The target was ribosome-binding factor A from Sandaracinus amylolyticus.

Target sequence: MRPNETDEVPAAAAFHPDARTKQRCAEYEVALAEALRLEMERDACLDEALLLEVAPHPDVTSVLVVVVAPASRHVLLRDALERARERMQQVIAARVAGAPPELTFAVMPPADVSS

Starting minibinder sequence: SSRFAELIMRMSSEQYEELKEAGREVRREAKESGMSAEEYHRALRRVYEEYAEEVEEELEEAARQ

All structures and binding outcomes described here were predicted by computation rather than measured.

The first step made the swap K20Q in the starting design, which served as the reference, meaning the best design so far. Lys20, in the binder's second helix, had formed a salt bridge with target Glu48. The swap was predicted to impair binding greatly and was dropped. Gln20 hydrogen-bonded to the Glu48 backbone and lay against target Glu48 and Leu50, but in this setting those contacts apparently could not replace the charge pair.

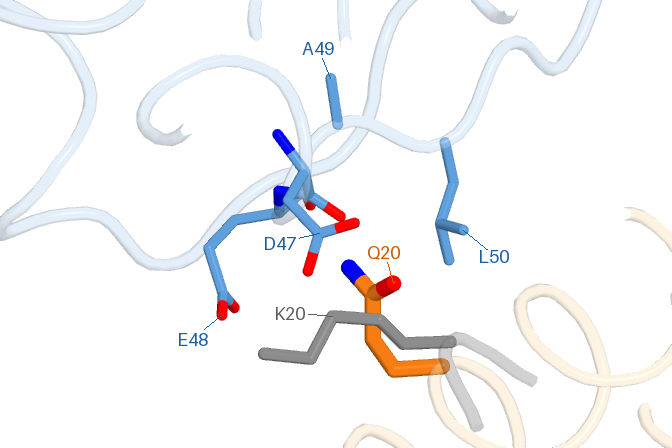
K20Q, with the old side chain in gray, the new one in orange, and target Asp47, Glu48, Ala49 and Leu50 in blue. Dashes in these pictures mark polar contacts in a single prediction; the description keeps to bonds found in a majority of the models.

Next came Y16F. Binder Tyr16, also in the second helix, had hydrogen-bonded to the backbone of target Glu48 and rested on Leu50, Val68, Ala69, Pro70 and Pro110. Predicted binding was essentially unchanged, so the reference kept tyrosine. Phe16 lost the hydrogen bond but preserved the packing, suggesting that the ring mattered more than the hydroxyl on this nonpolar patch.

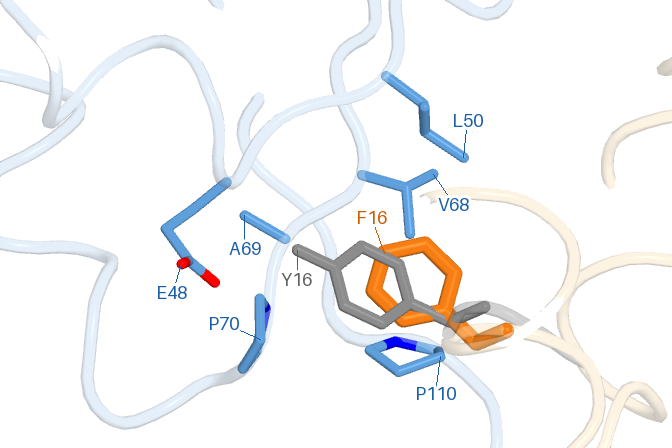
Y16F among target Glu48, Leu50, Val68, Pro70 and Pro110.

Step three combined I8L/R10F/H41F/Y48A. Binder Ile8 had contacted target Leu52, and binder His41 had met Glu29 and Val30. Binder Arg10 had only grazed target Ala111, as binder Tyr48 had Leu50 and Leu51. The set was predicted to impair binding severely and was discarded. The binder could not be placed reliably, so no single swap could be blamed.

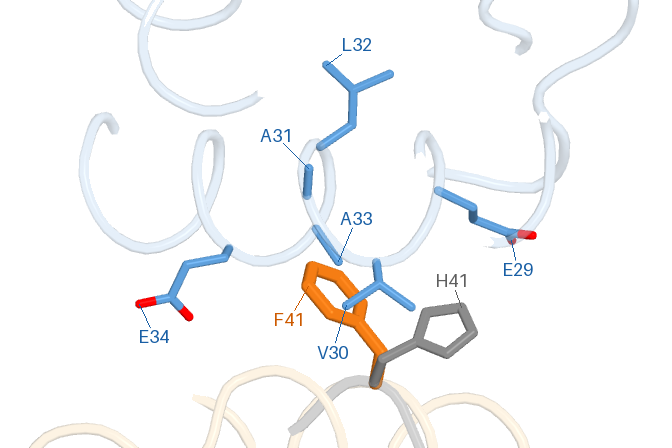
H41F near target Glu29, Val30 and Ala33, with the variant laid onto the reference pose.

Y16F/K20L/R27S/E38L changed the binder's Tyr16 ring and its salt-bridging Lys20, Arg27 and Glu38, which had paired with target Glu48, Asp47 and Arg95, respectively. A large impairment of binding was predicted, and the reference stood. No dependable binding arrangement emerged. Since Y16F alone had been neutral, the lost charge pairs were the likelier cause.

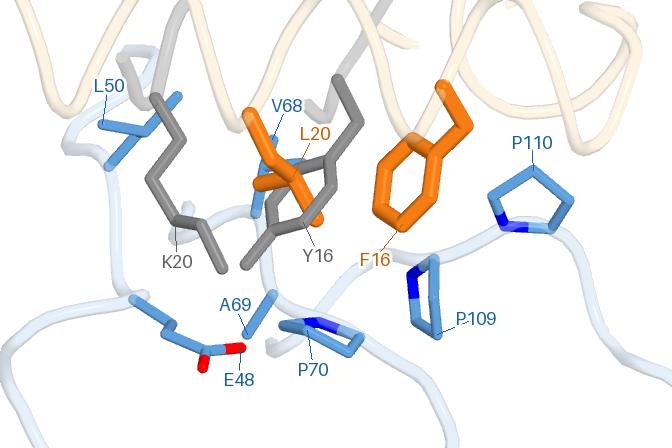
Y16F and K20L beside target Glu48, Leu50, Val68 and Pro70.

In step five, the swaps were R10E/K31E/Y40L/Y48R. Binder Lys31 had paired with target Glu41, and binder Tyr40 had leaned on Ala33 and Arg37; the other two positions had made only glancing contact. This variant was predicted to impair binding sharply and was set aside. Its placement was uncertain, though a glutamate facing Glu41 and an arginine beside the target's leucines could both have been unfavorable.

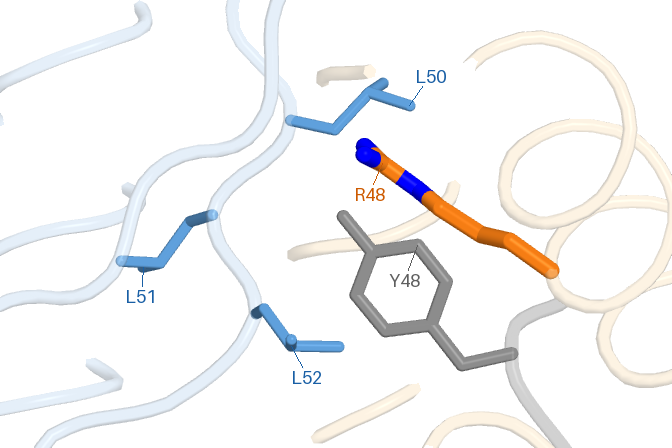
Y48R next to target Leu50, Leu51 and Leu52.

M9Q/S13K/K20F/Y40N followed. Binder Met9 had brushed target Ala111 and binder Ser13 had hydrogen-bonded to Asp112, while Lys20 and Tyr40 had made the contacts already described. The combination was predicted to impair binding and was not kept. The binder shifted, bringing its Gln9 onto target Met108 and Pro110 and its Phe20 onto Leu50, Val68, Ala69 and Pro70. Its Lys13 and Asn40 found no lasting partners, so the new packing seemingly failed to repay the contacts lost.

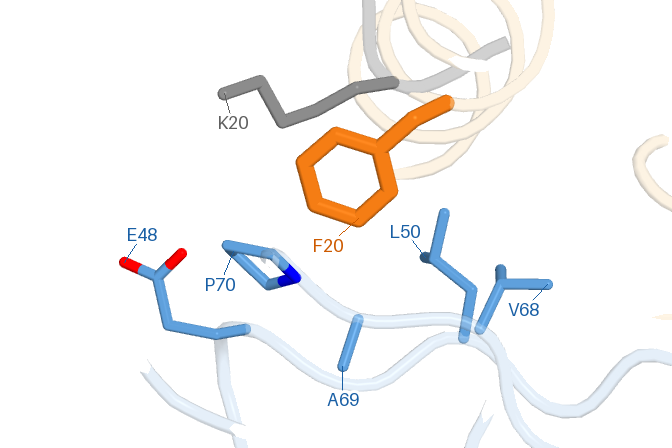
K20F with target Glu48, Leu50, Val68 and Pro70, the old binder laid onto the new pose.

Step seven introduced F4R/R24W/E38R/R45A. Binder Phe4 had touched target Leu52, and binder Arg24, Glu38 and Arg45 had formed salt bridges with target Asp47, Arg95 and Glu29, respectively. Predicted binding was heavily impaired, and the swaps were rejected. There was no trustworthy complex to inspect, but removing or reversing several complementary charges was a plausible cause.

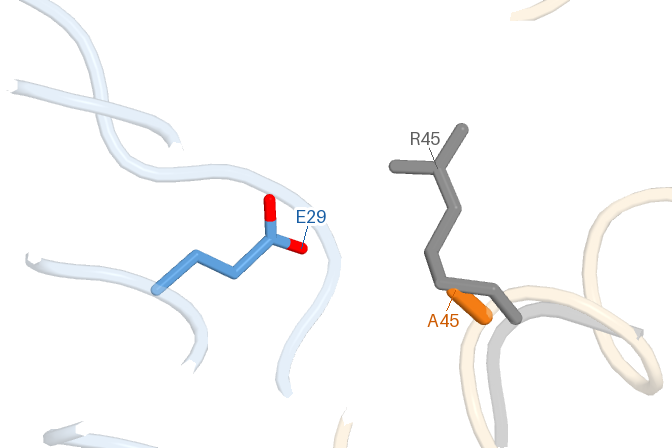
R45A opposite target Glu29, with the variant superimposed on the reference pose.

A37R replaced a small residue in the binder's third helix that had sat against target Glu34. On its own, it was predicted to impair binding greatly, so alanine stayed. The variant had no clear position on the target. Although arginine can pair with glutamate, the helices probably approached too closely here to admit a long side chain.

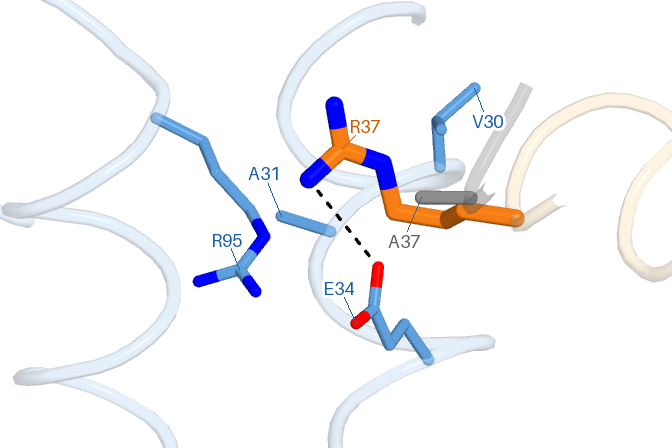
A37R amid target Val30, Ala31, Glu34 and Arg95.

Step nine applied A5I/M9L/K20Q/G23A. Binder Ala5 and Gly23 had lacked consistent contacts, Met9 had skimmed target Ala111, and Lys20 had paired with target Glu48. Together the swaps were predicted to improve binding, and all four entered the new reference.

Binder Ile5 now reached target Leu52, Glu53 and Val66, while binder Leu9 lay on Met108 and shared a backbone hydrogen bond with Ala111. Gln20 behaved as in step one, and binder Ala23 just reached target Leu50. Added nonpolar packing from the first helix may have helped, as may alanine's greater preference for helices compared with glycine. No swap could take sole credit, but the set showed that one costly in isolation could belong to a favorable combination.

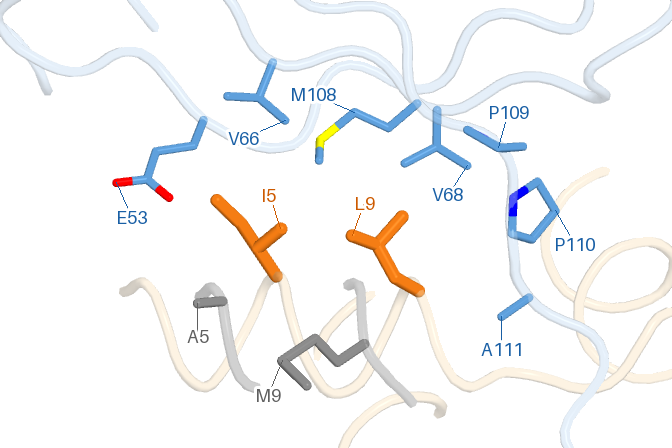
M9L and A5I with target Glu53, Val66, Met108 and Ala111.

Y40M was then made in this reference, where binder Tyr40 had covered target Ala33 and Arg37. The prediction was that it impaired binding, and tyrosine was retained. Methionine reached the same partners, but elsewhere binder Ile5 left target Val66, Ala30 left target Arg37, and Arg27 lost its hydrogen bond to the target Asp47 backbone. A rigid ring perhaps supported the surrounding interface better than a flexible chain.

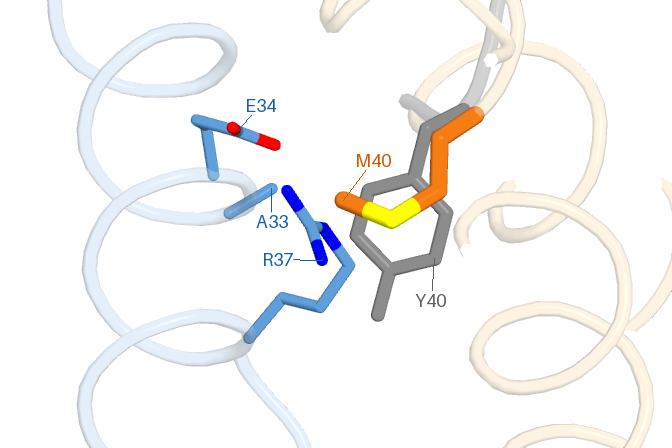
Y40M against target Ala33, Glu34 and Arg37.

Step eleven was R27N. From the second helix, binder Arg27 had stretched along target Arg37 and Met40 and engaged Asp47 through both a salt bridge and a hydrogen bond to its backbone. Binding was predicted to be strongly impaired, leaving the reference in place. Asn27 kept the Met40 contact and the hydrogen bond but lost the rest, and binder Ile5 slipped off target Leu52 and Glu53. Arginine's reach and charge both seemed useful.

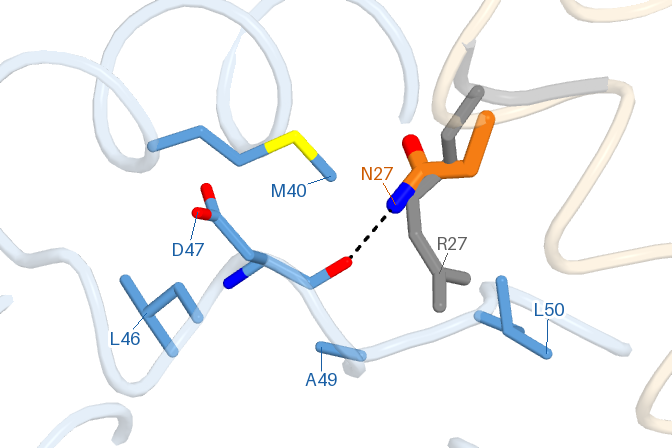
R27N near target Met40 and Asp47, with the old binder overlaid on the new pose.

The next step made S1D/A37K/H41T/R45K. Binder Ser1 had hydrogen-bonded to target Glu53, and binder Ala37 had abutted Glu34. The binder's His41 and Arg45 had both engaged target Glu29, also reaching Val30 and the Leu52 backbone, respectively. These swaps were predicted to impair binding severely and went no further. No reliable contacts could be read, but lysine at binder position 37 may have caused the crowding suspected for arginine.

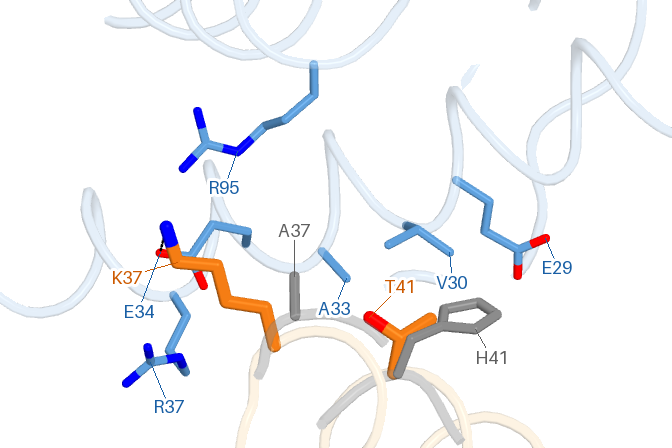
A37K and H41T facing target Glu29, Val30, Ala33 and Glu34.

In R10W/Y16L/Q20K/Y48L, binder Arg10 had been peripheral, Tyr16 had covered the patch around target Val68, Gln20 had met target Glu48 and Leu50, and Tyr48 had rested on target Leu50 and Leu52. The predicted impairment of binding was large, and the reference held. Lys20 regained its salt bridge, and Trp10 made no stable contact. Binder Leu16 retained only target Pro70 and Pro110, and binder Leu48 only Leu52, suggesting that leucine was too short to replace these rings.

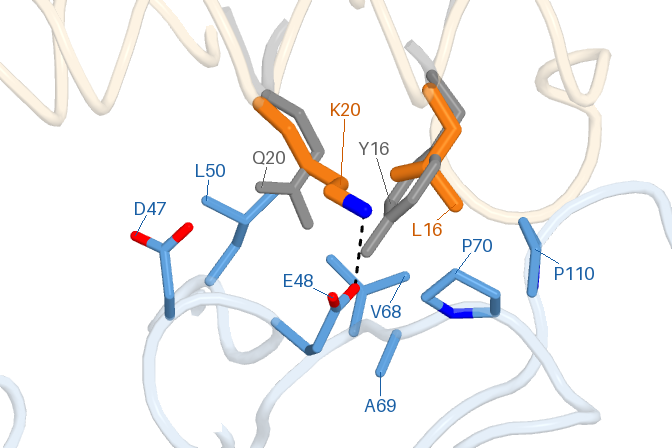
Y16L and Q20K alongside target Glu48, Leu50, Pro70 and Pro110.

Step fourteen brought S1A/L9M/Y40A/H41I. In order, the old binder residues had touched target Glu53, Met108 and Ala111, Ala33 and Arg37, and Glu29 and Val30. The set was predicted to impair binding greatly and was abandoned. Without a credible complex the cause stayed open, although losing the Tyr40 ring had already been unfavorable in step ten.

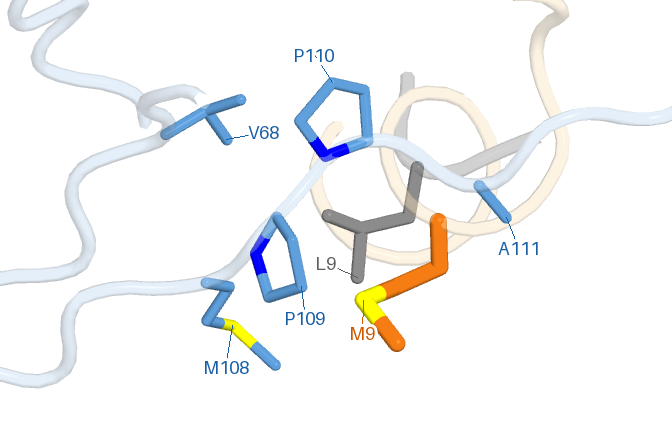
L9M near target Met108, Pro110 and Ala111, with the variant placed on the reference pose.

L9F/Y16M/A30D/Y40F altered binder Leu9, on target Met108, and binder Tyr16, on the Val68 patch, along with binder Ala30 and Tyr40, both against target Arg37. Predicted binding was severely impaired, so none was carried forward. The binder's position was unresolved, and contacts could not explain the result. Offering Arg37 an aspartate was evidently not enough to rescue this combination.

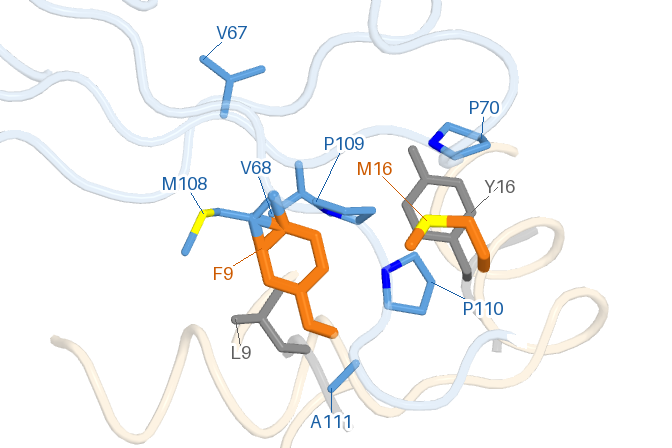
Y16M and L9F with target Val68, Pro70, Met108 and Pro110.

Step sixteen, R10N, changed a first-helix binder residue that had only brushed target Ala111. It was predicted to leave binding about the same, and the reference kept arginine. Asn10 touched Ala111 just as lightly, as might be expected at the interface's edge. Binder Tyr16 lost its hydrogen bond to target Glu48, again suggesting that this bond was dispensable.

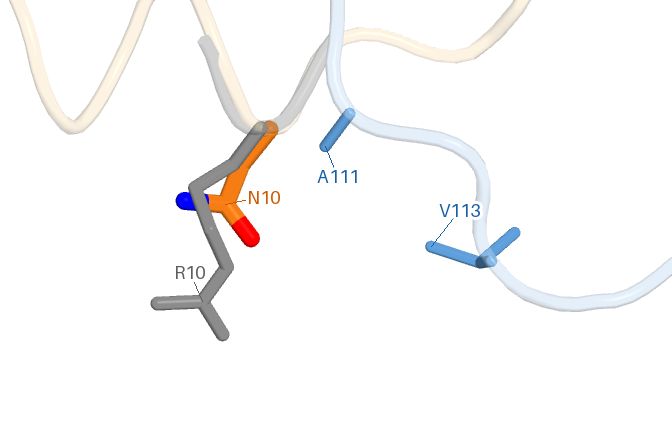
R10N beside target Ala111 and Val113.

R27M returned to the binder arginine that had spanned target Arg37, Met40 and Asp47. Methionine was predicted to impair binding sharply and was not adopted. No well-defined complex resulted. Taken with R27N, this implied that neither a long nonpolar chain nor a short polar one could replace a side chain combining length with a charged, hydrogen-bonding tip.

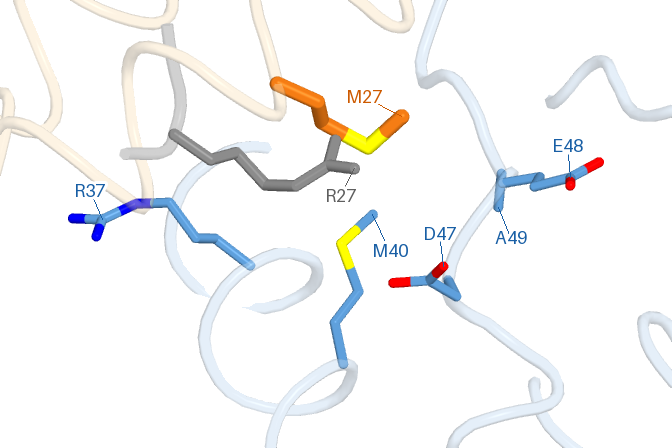
R27M among target Arg37, Met40 and Asp47.

Y48F removed the hydroxyl from binder Tyr48, a third-helix residue that had lain against target Leu50 and Leu52. The swap was predicted to improve binding and joined the reference. Phe48 kept both partners, and binder Ile8 gained contacts with target Val68, Met108 and Pro110. Meanwhile, binder Phe4 left target Leu52, and binder Leu9 and Tyr16 lost their hydrogen bonds to the target backbone. A purely nonpolar ring plausibly suited the leucines better, though the first helix's adjustment may also have contributed.

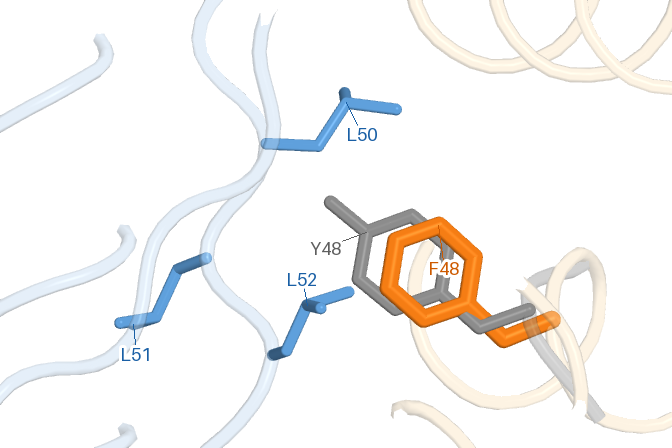
Y48F against target Leu50, Leu51 and Leu52.

The best design overall carried A5I/M9L/K20Q/G23A/Y48F, which together were predicted to improve binding greatly over the start.

Final sequence: SSRFIELILRMSSEQYEELQEAAREVRREAKESGMSAEEYHRALRRVFEEYAEEVEEELEEAARQ

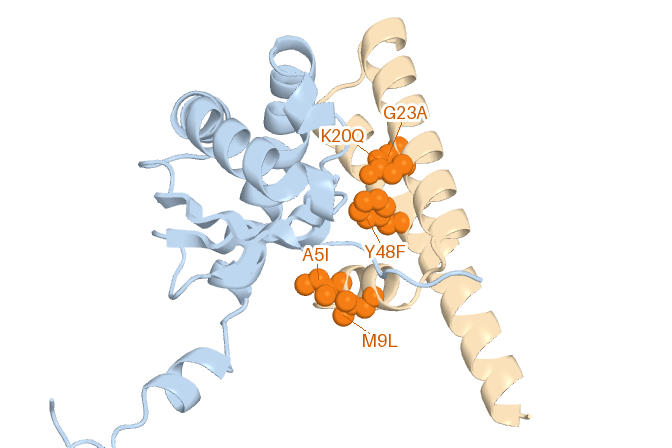
The final complex, with the target in pale blue, the binder in pale orange and the side chains changed from the start as orange spheres.

For this target, the predictions favored broad nonpolar coverage of its Leu50, Leu52, Val66, Val68, Met108 and Pro110. The binder supplied this through branched side chains at Ile5, Ile8, Leu9 and Leu19 and aromatic rings at positions 16 and 48. Tyrosine and phenylalanine fared alike at 16, whereas phenylalanine was preferred at 48. Gln20 and Ala23 were favored only as part of the set that included Ile5 and Leu9.

Along the target's helices and adjoining loop, the predictions favored arginine at binder position 27, reaching target Asp47, a small residue at 37, and tyrosine over methionine at 40. The best design also kept binder Glu38 paired with target Arg95, and binder His41 and Arg45 with target Glu29, although these were never varied alone. The predictions argued against adding bulk at binder position 37, replacing Arg27, trading interface rings for smaller or more flexible side chains, and removing several charge pairs at once.